# Recognition of deoxyribose-phosphate aldolase by a helical minibinder

The target was deoxyribose-phosphate aldolase from Corynebacterium, an enzyme that reversibly cleaves deoxyribose 5-phosphate.

Target sequence: MRKDLTGASSRAAVAEAIEQGERSLLVPASWIPAEVPEGVEMMAACGFPTGRHHPLIKASEARLAVQSGAVAVLIVLDSSADEYAWMTDLITAREAVSEQVRLAAGIDVHGPHRAEMEETARRAGAEEIVLIEASYGVLSSER

Starting minibinder, 79 residues: FLERYPRLRRILASFSPRVQAAMERALELFEEEGISPSGYLIEIYMALKEVERAEEAGEIGLLERIARRNIERILARAR

Folding the sequences together gives this model.
């Protein structure tokens, strides 16, 4: 079972999980440690949590995470978009990382197009669907 | 032809046999033009969806025509 650290409050959670024996982690893409210990697998969350990033930005996030030692990438899709956008995200990310890297699609469990997004993602080459709870909007603004 | 393009083969295989067959014939136009289909995967996917919608609407006799029209449109823009 993969340990989800996307909700953790600090980068220290990555090292702590490894010390506690976790061998498969889902982490924010920028939290991949400089050296990933032998036998530990990192999945990098890209475009998390909204999926409302440009496809090249998500693909670049994935590529950098793989260069740092990630073996899998989670590409979060925009639930408000369409088949063209979902295909573009996944095709672009697939091209950015080697075929040995596992490709997963992140889909908001509450989104309006969940089934269609899952079908499109698998057709685009996603090897796994990860359901997420995306959050949107600004809580407050001051000035 | 398609053996050289595994991602395209995978996308095609996810559609019904009739849709796949119609699109495979249309994709021969890429080979005839000497243009690689690998740079047009998104466009080919959208063409496949149009053929699929026609199949779902019961327009079985139109599938090859629809597939060919879409591929010709892609190739016209590629030139």
């Amino acid at each position: 079972m993969r340990k989800d650290l996307t909700g953790a409050s600090s980068r220290a959670a990555v090292a702590e999980a490894i010390e506690q024996g976790e061998r498969s982690l889902l982490v924010p893409a920028s939290w991949i440690p400089a050296e990933v210990p032998e036998g530990v697998e990192m999945m990098a969350a890209c475009g998390f949590p909204t999926g409302r990033h440009h496809p090249l930005i998500k693909a670049s996030e994935a590529r950098l995470a793989v260069q740092s030692g990630a073996v899998a990438v989670l590409i979060v899709l925009d639930s408000s978009a369409d088949e063209y956008a979902w295909m573009t995200d996944l095709i672009t990310a697939r091209e950015a990382v080697s075929e040995q890297v596992r490709l997963a699609a992140g889909i908001d469990v509450h989104g309006p197009h969940r089934a269609e997004m899952e079908e499109t993602a698998r057709r685009a080459g996603a090897e796994e669907i990860v359901l997420i709870e995306a959050s949107y909007g600004v809580l407050s603004s001051e000035r | 032809f398609l053996e050289r393009y595994p991602r395209l083969r995978r996308i095609l295989a996810s559609f019904s046999p009739r849709v796949q067959a119609a699109m495979e014939r249309a994709l021969e136009l890429f080979e005839e033009e000497g243009i690689s289909p690998s740079g047009y995967l998104i466009e080919i996917y959208m063409a496949l969806k149009e053929v699929e919608r026609a199949e779902e609407a019961g327009e079985i006799g139109l599938l090859e025509r629809i597939a060919r029209r879409n591929i010709e449109r892609i190739l016209a823009r590629a030139r």

The site was largely helical. One stretch of the target placed acidic Glu83 beside the hydrophobic side chains of Tyr84, Met87 and Ile91, followed by Arg94, Glu95 and the loop residue Glu99. Another ran from Thr120 through Arg123 into a loop at Gly125. The binder faced this surface mainly with its first and third helices.

All structures and binding effects described here were computed, and none was measured. Each candidate was made from the best design so far and compared with it.

## 1. Y45H

The predicted binding outlook for Y45H was negative. Tyr45, in the binder's third helix, had hydrogen-bonded to target Glu83 and rested against Glu83, Met87 and Arg123. The smaller histidine ring may have been unable to span these residues, although the mutant could not be placed reliably on the target. The starting design was retained.

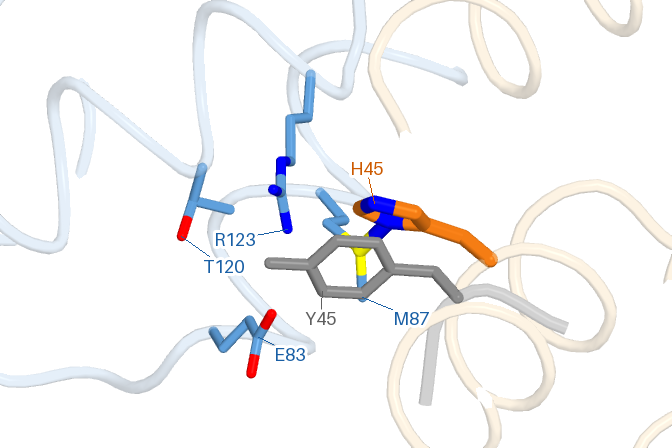
The Y45H mutation, with the old side chain in gray, the new one in orange, and target Glu83, Met87, Thr120 and Arg123 in blue. Only one of the repeated predictions is pictured each time, with dashes for its possible hydrogen bonds; only those that persist from model to model count as bonds in the text.

## 2. K49N

K49N gave a worse predicted binder. One helical turn beyond Tyr45, binder Lys49 had formed a salt bridge with target Glu83, despite lying near the like charge of Arg123. No dependable model of the new complex emerged, but a short, neutral asparagine could not supply that ion pair. Lysine stayed.

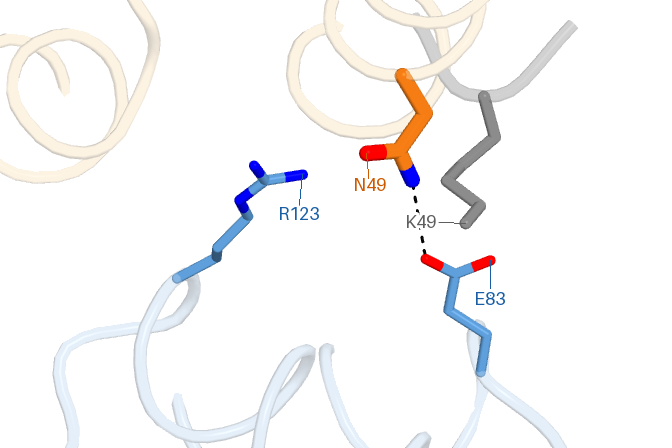
K49N beside target Glu83 and Arg123.

## 3. R7K

The R7K variant was expected to bind about as well as the starting design. Arg7, in the binder's first helix, had lain against the similarly charged target Arg94 while pairing with Glu99. Lysine left Arg94 and formed salt bridges with both Glu95 and Glu99. The added ion pair brought no evident benefit, and the mutation was not kept.

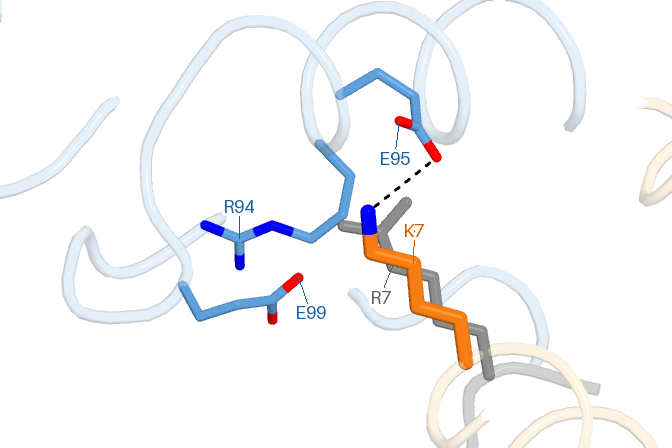
R7K with target Arg94, Glu95 and Glu99.

## 4. A76R

With A76R in place, predicted binding stayed roughly level. Neither alanine nor arginine made a lasting contact with the target from this position in the binder's fourth helix, which probably explained the tolerance of added size and charge. The starting design remained the best so far.

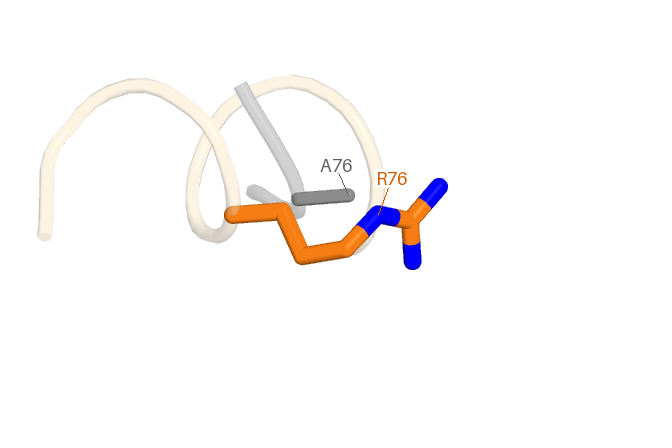
A76R, with no target residue near enough to be drawn.

## 5. I42V

The I42V variant showed far better computed binding. Ile42, in the binder's third helix, had contacted target Tyr84, Thr88 and Ile91. Valine, one carbon smaller, kept these partners and added Met87. Elsewhere, binder Ile11 met target Met87, and binder Tyr45 reached target Thr120. Trimming the side chain while preserving its branched, nonpolar character apparently let the surfaces settle closer together. This candidate became the best design so far.

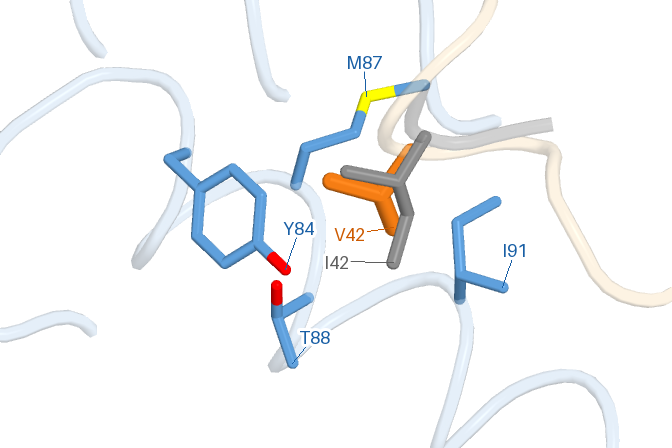
I42V among target Tyr84, Met87, Thr88 and Ile91.

## 6. R7M/F15L

Modelled binding after R7M/F15L deteriorated sharply. Binder Met7 lay against target Ile91 and Arg94 but lacked arginine's salt bridge to Glu99. In the loop after the binder's first helix, Phe15 had rested on target Arg123, which leucine only grazed. Binder Ser14 also lost its backbone hydrogen bond to Arg123, and binder Tyr45 parted from target Thr120. Either mutation could have been responsible, and neither was kept.

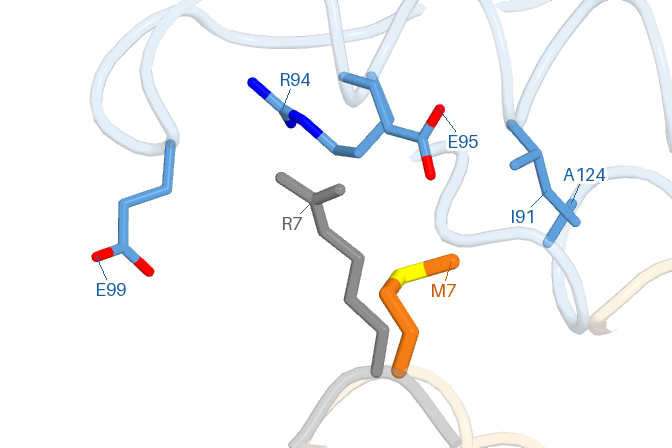
R7M near target Ile91, Arg94, Glu95 and Glu99.

## 7. K49Y

For K49Y, the computed binding outlook was strongly negative. A bulky, neutral ring replaced the flexible cation that had paired with target Glu83. The mutant's binding geometry remained uncertain, but loss of charge was a plausible cause, as it had been with asparagine. The I42V design was retained.

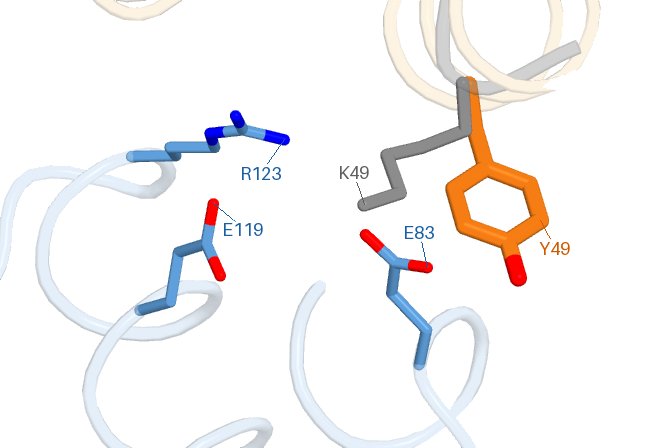
K49Y with target Glu83, Glu119 and Arg123.

## 8. R10Y

R10Y produced a better binder in the predictions. Arg10, in the binder's first helix, had found no steady partner on the target. Tyrosine hydrogen-bonded to the backbone of target Arg122 and lay against Arg123 and Gly125, where the helix gave way to a loop. These gains seemingly outweighed the loss of the salt bridge between binder Arg7 and target Glu99. R10Y was carried forward with I42V.

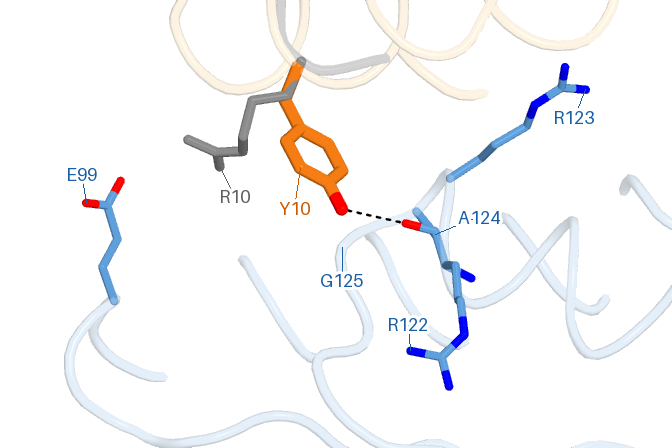
R10Y beside target Arg122, Arg123, Ala124 and Gly125.

## 9. M46S

The M46S variant was predicted to bind much less tightly than the best design so far. Met46, in the binder's third helix, had packed against target Glu83 and Tyr84, whereas serine scarcely reached Tyr84. Binder Val42 also lost contact with target Ile91. Although binder Arg7 regained its bridge to Glu99, this apparently could not make up for the missing nonpolar surface. Methionine stayed.

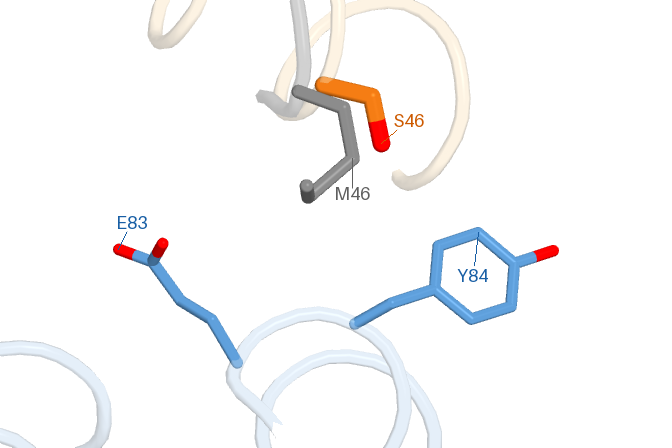
M46S facing target Glu83 and Tyr84.

## 10. Y45H/E52W

With Y45H/E52W in place, computed binding fell steeply. In the binder's third helix, Tyr45 had contacted target Met87, Thr120 and Arg123, while Glu52 had formed a salt bridge with Arg123. Tryptophan could not provide that charge pairing, and histidine had already been unfavorable alone. The new complex could not be modelled with confidence, and the share due to E52W remained unknown. Both mutations were dropped.

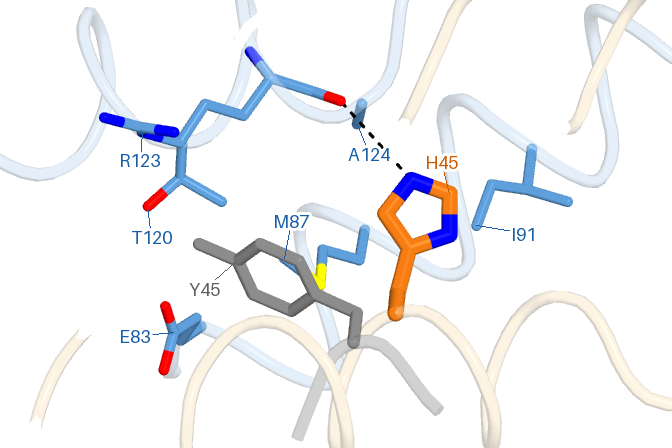
Y45H amid target Glu83, Met87, Thr120 and Arg123.

## 11. Y45F/M46Q

The Y45F/M46Q variant showed much poorer predicted binding. Binder Phe45 contacted target Met87 and Arg123 as tyrosine had, with Glu83 in place of Thr120. Binder Gln46 kept target Tyr84 and exchanged Glu83 for Met87, and the bridge from binder Arg7 to Glu99 returned. These contacts did not explain so large a decline. Removing the tyrosine hydroxyl or setting a polar amide against hydrophobic residues might have been costly. Neither mutation was adopted.

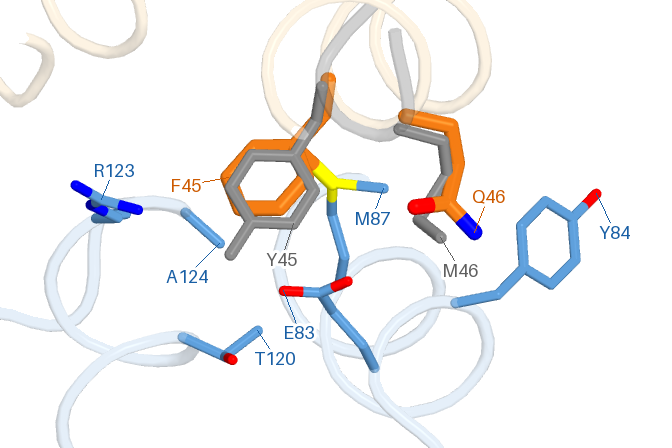
Y45F/M46Q with target Glu83, Tyr84, Met87, Thr120 and Arg123.

## 12. F15W

After F15W, modelled binding deteriorated greatly. Binder Phe15 had lain against target Arg123, a type of side chain that often pairs well with aromatic rings. Tryptophan preserved aromaticity but may have been too large for this loop position, though no trustworthy structure was available to show it. Phenylalanine was retained.

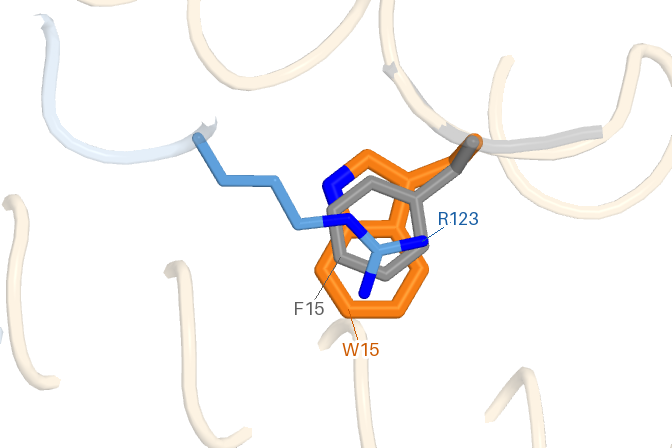
F15W next to target Arg123.

## 13. K49Y

On the I42V/R10Y background, the predicted outlook for K49Y was again strongly negative. Binder Lys49 had still been paired with target Glu83, and the tyrosine variant once more lacked a well-defined binding geometry. The contacts of binder Tyr10 evidently had not made that salt bridge dispensable, and the mutation was set aside.

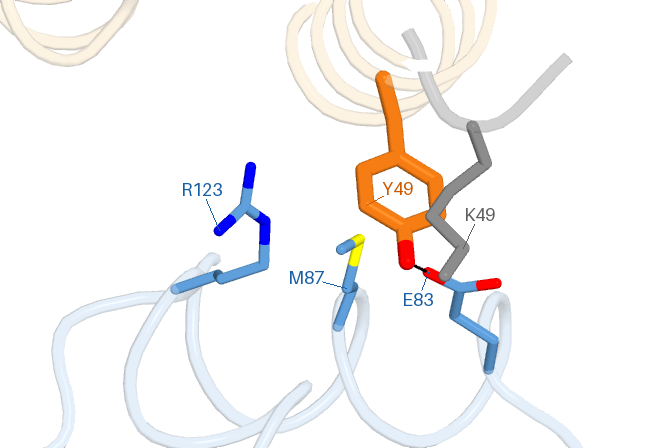
K49Y near target Glu83, Met87 and Arg123.

## 14. S14T/K49R

S14T/K49R yielded a better predicted binder. In the binder's first helix, Thr14 preserved serine's packing and hydrogen bonds with target Arg123, including the backbone bond. Binder Arg49 kept the salt bridge to target Glu83 and remained near Arg123. Binder Tyr45 left target Thr120 and recovered its packing and hydrogen bond with Glu83.

Threonine's extra methyl group or arginine's broader charged group may have refined the fit, but neither mutation was tested alone. Both joined I42V and R10Y in the best design so far.

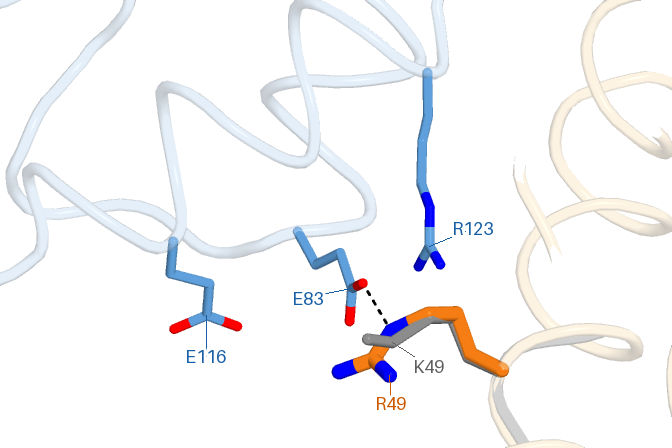
K49R with target Glu83, Glu116 and Arg123.

## 15. Y45T/R49H

The Y45T/R49H variant was expected to bind far less tightly than the best design so far. Both binder positions had engaged target Glu83, one through a hydrogen bond and the other through a salt bridge. Threonine lacked tyrosine's reach and ring, and histidine would be mostly uncharged at neutral pH. Both interactions were therefore probably lost, although the new contacts could not be assigned reliably. The pair was rejected.

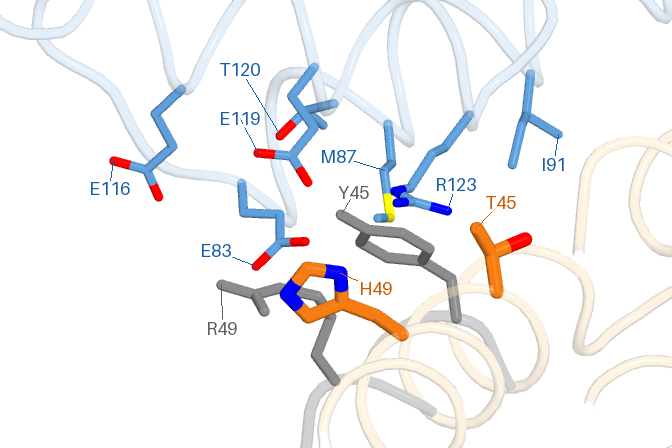
Y45T/R49H among target Glu83, Met87, Thr120 and Arg123.

## 16. R49S/E72R

With R49S/E72R in place, predicted binding fell sharply. Binder Ser49 hydrogen-bonded to target Glu83 but lost arginine's salt bridge and packing. Binder Met46 gained contact with Glu83, while binder Glu52 came near the like charge of target Glu119. Position 72, in the binder's fourth helix, had no steady target partner before or after. This suggested R49S as the likelier cause without isolating it. Neither mutation was kept.

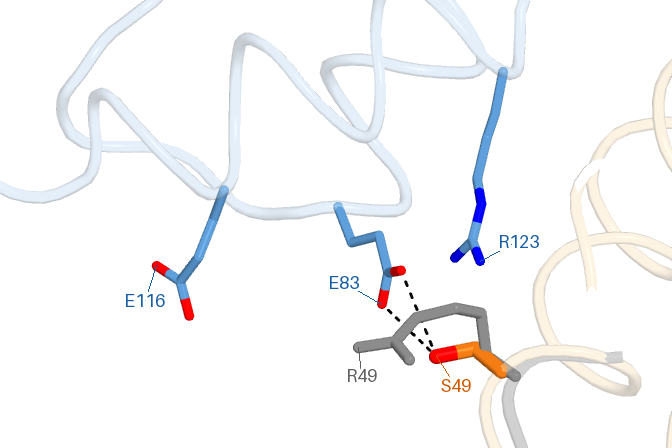
R49S beside target Glu83, Glu116 and Arg123.

## The final design and the target's preferences

The best design overall carried R10Y/S14T/I42V/K49R. It was predicted to bind far better than the starting design, and its interface was modelled with confidence.

Final sequence: FLERYPRLRYILATFSPRVQAAMERALELFEEEGISPSGYLVEIYMALREVERAEEAGEIGLLERIARRNIERILARAR

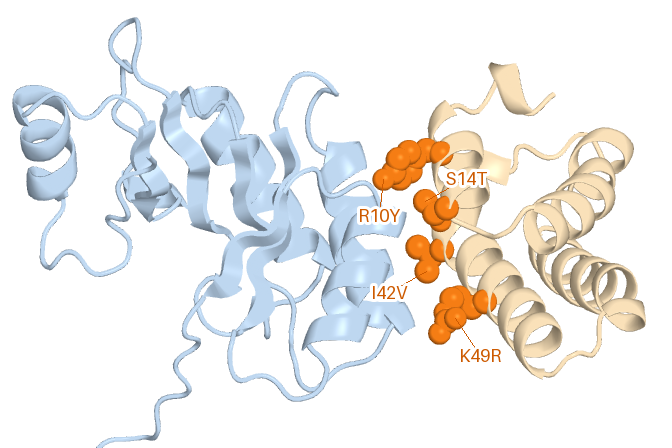
The final complex, with the target in pale blue, the binder in pale orange, and the side chains that differ from the start as orange spheres.

Along the binder's third helix, the predictions favored nonpolar side chains of well-matched size. A compact valine at position 42 suited target Tyr84, Met87 and Ile91, flanked by binder Leu41 against Ile91 and the long Met46 against Tyr84. Target Glu83 was best served by tyrosine at binder position 45 and a long cation at 49.

They also favored surrounding target Arg123 with complementary binder residues: tyrosine at 10, a small hydroxyl-bearing side chain at 14, phenylalanine at 15 and glutamate at 52. Threonine at 14 with arginine at 49 outperformed serine with lysine. Binder position 7 accepted either arginine or lysine, and position 76, away from the interface, tolerated arginine.

The changes to avoid in the binder, on these predictions, were removing the charge at 49, replacing Tyr45 with histidine, shortening Met46 to serine and enlarging Phe15 to tryptophan. Leucine at 15, phenylalanine or threonine at 45, glutamine at 46 and tryptophan at 52 were also suspect, although each appeared only alongside another mutation.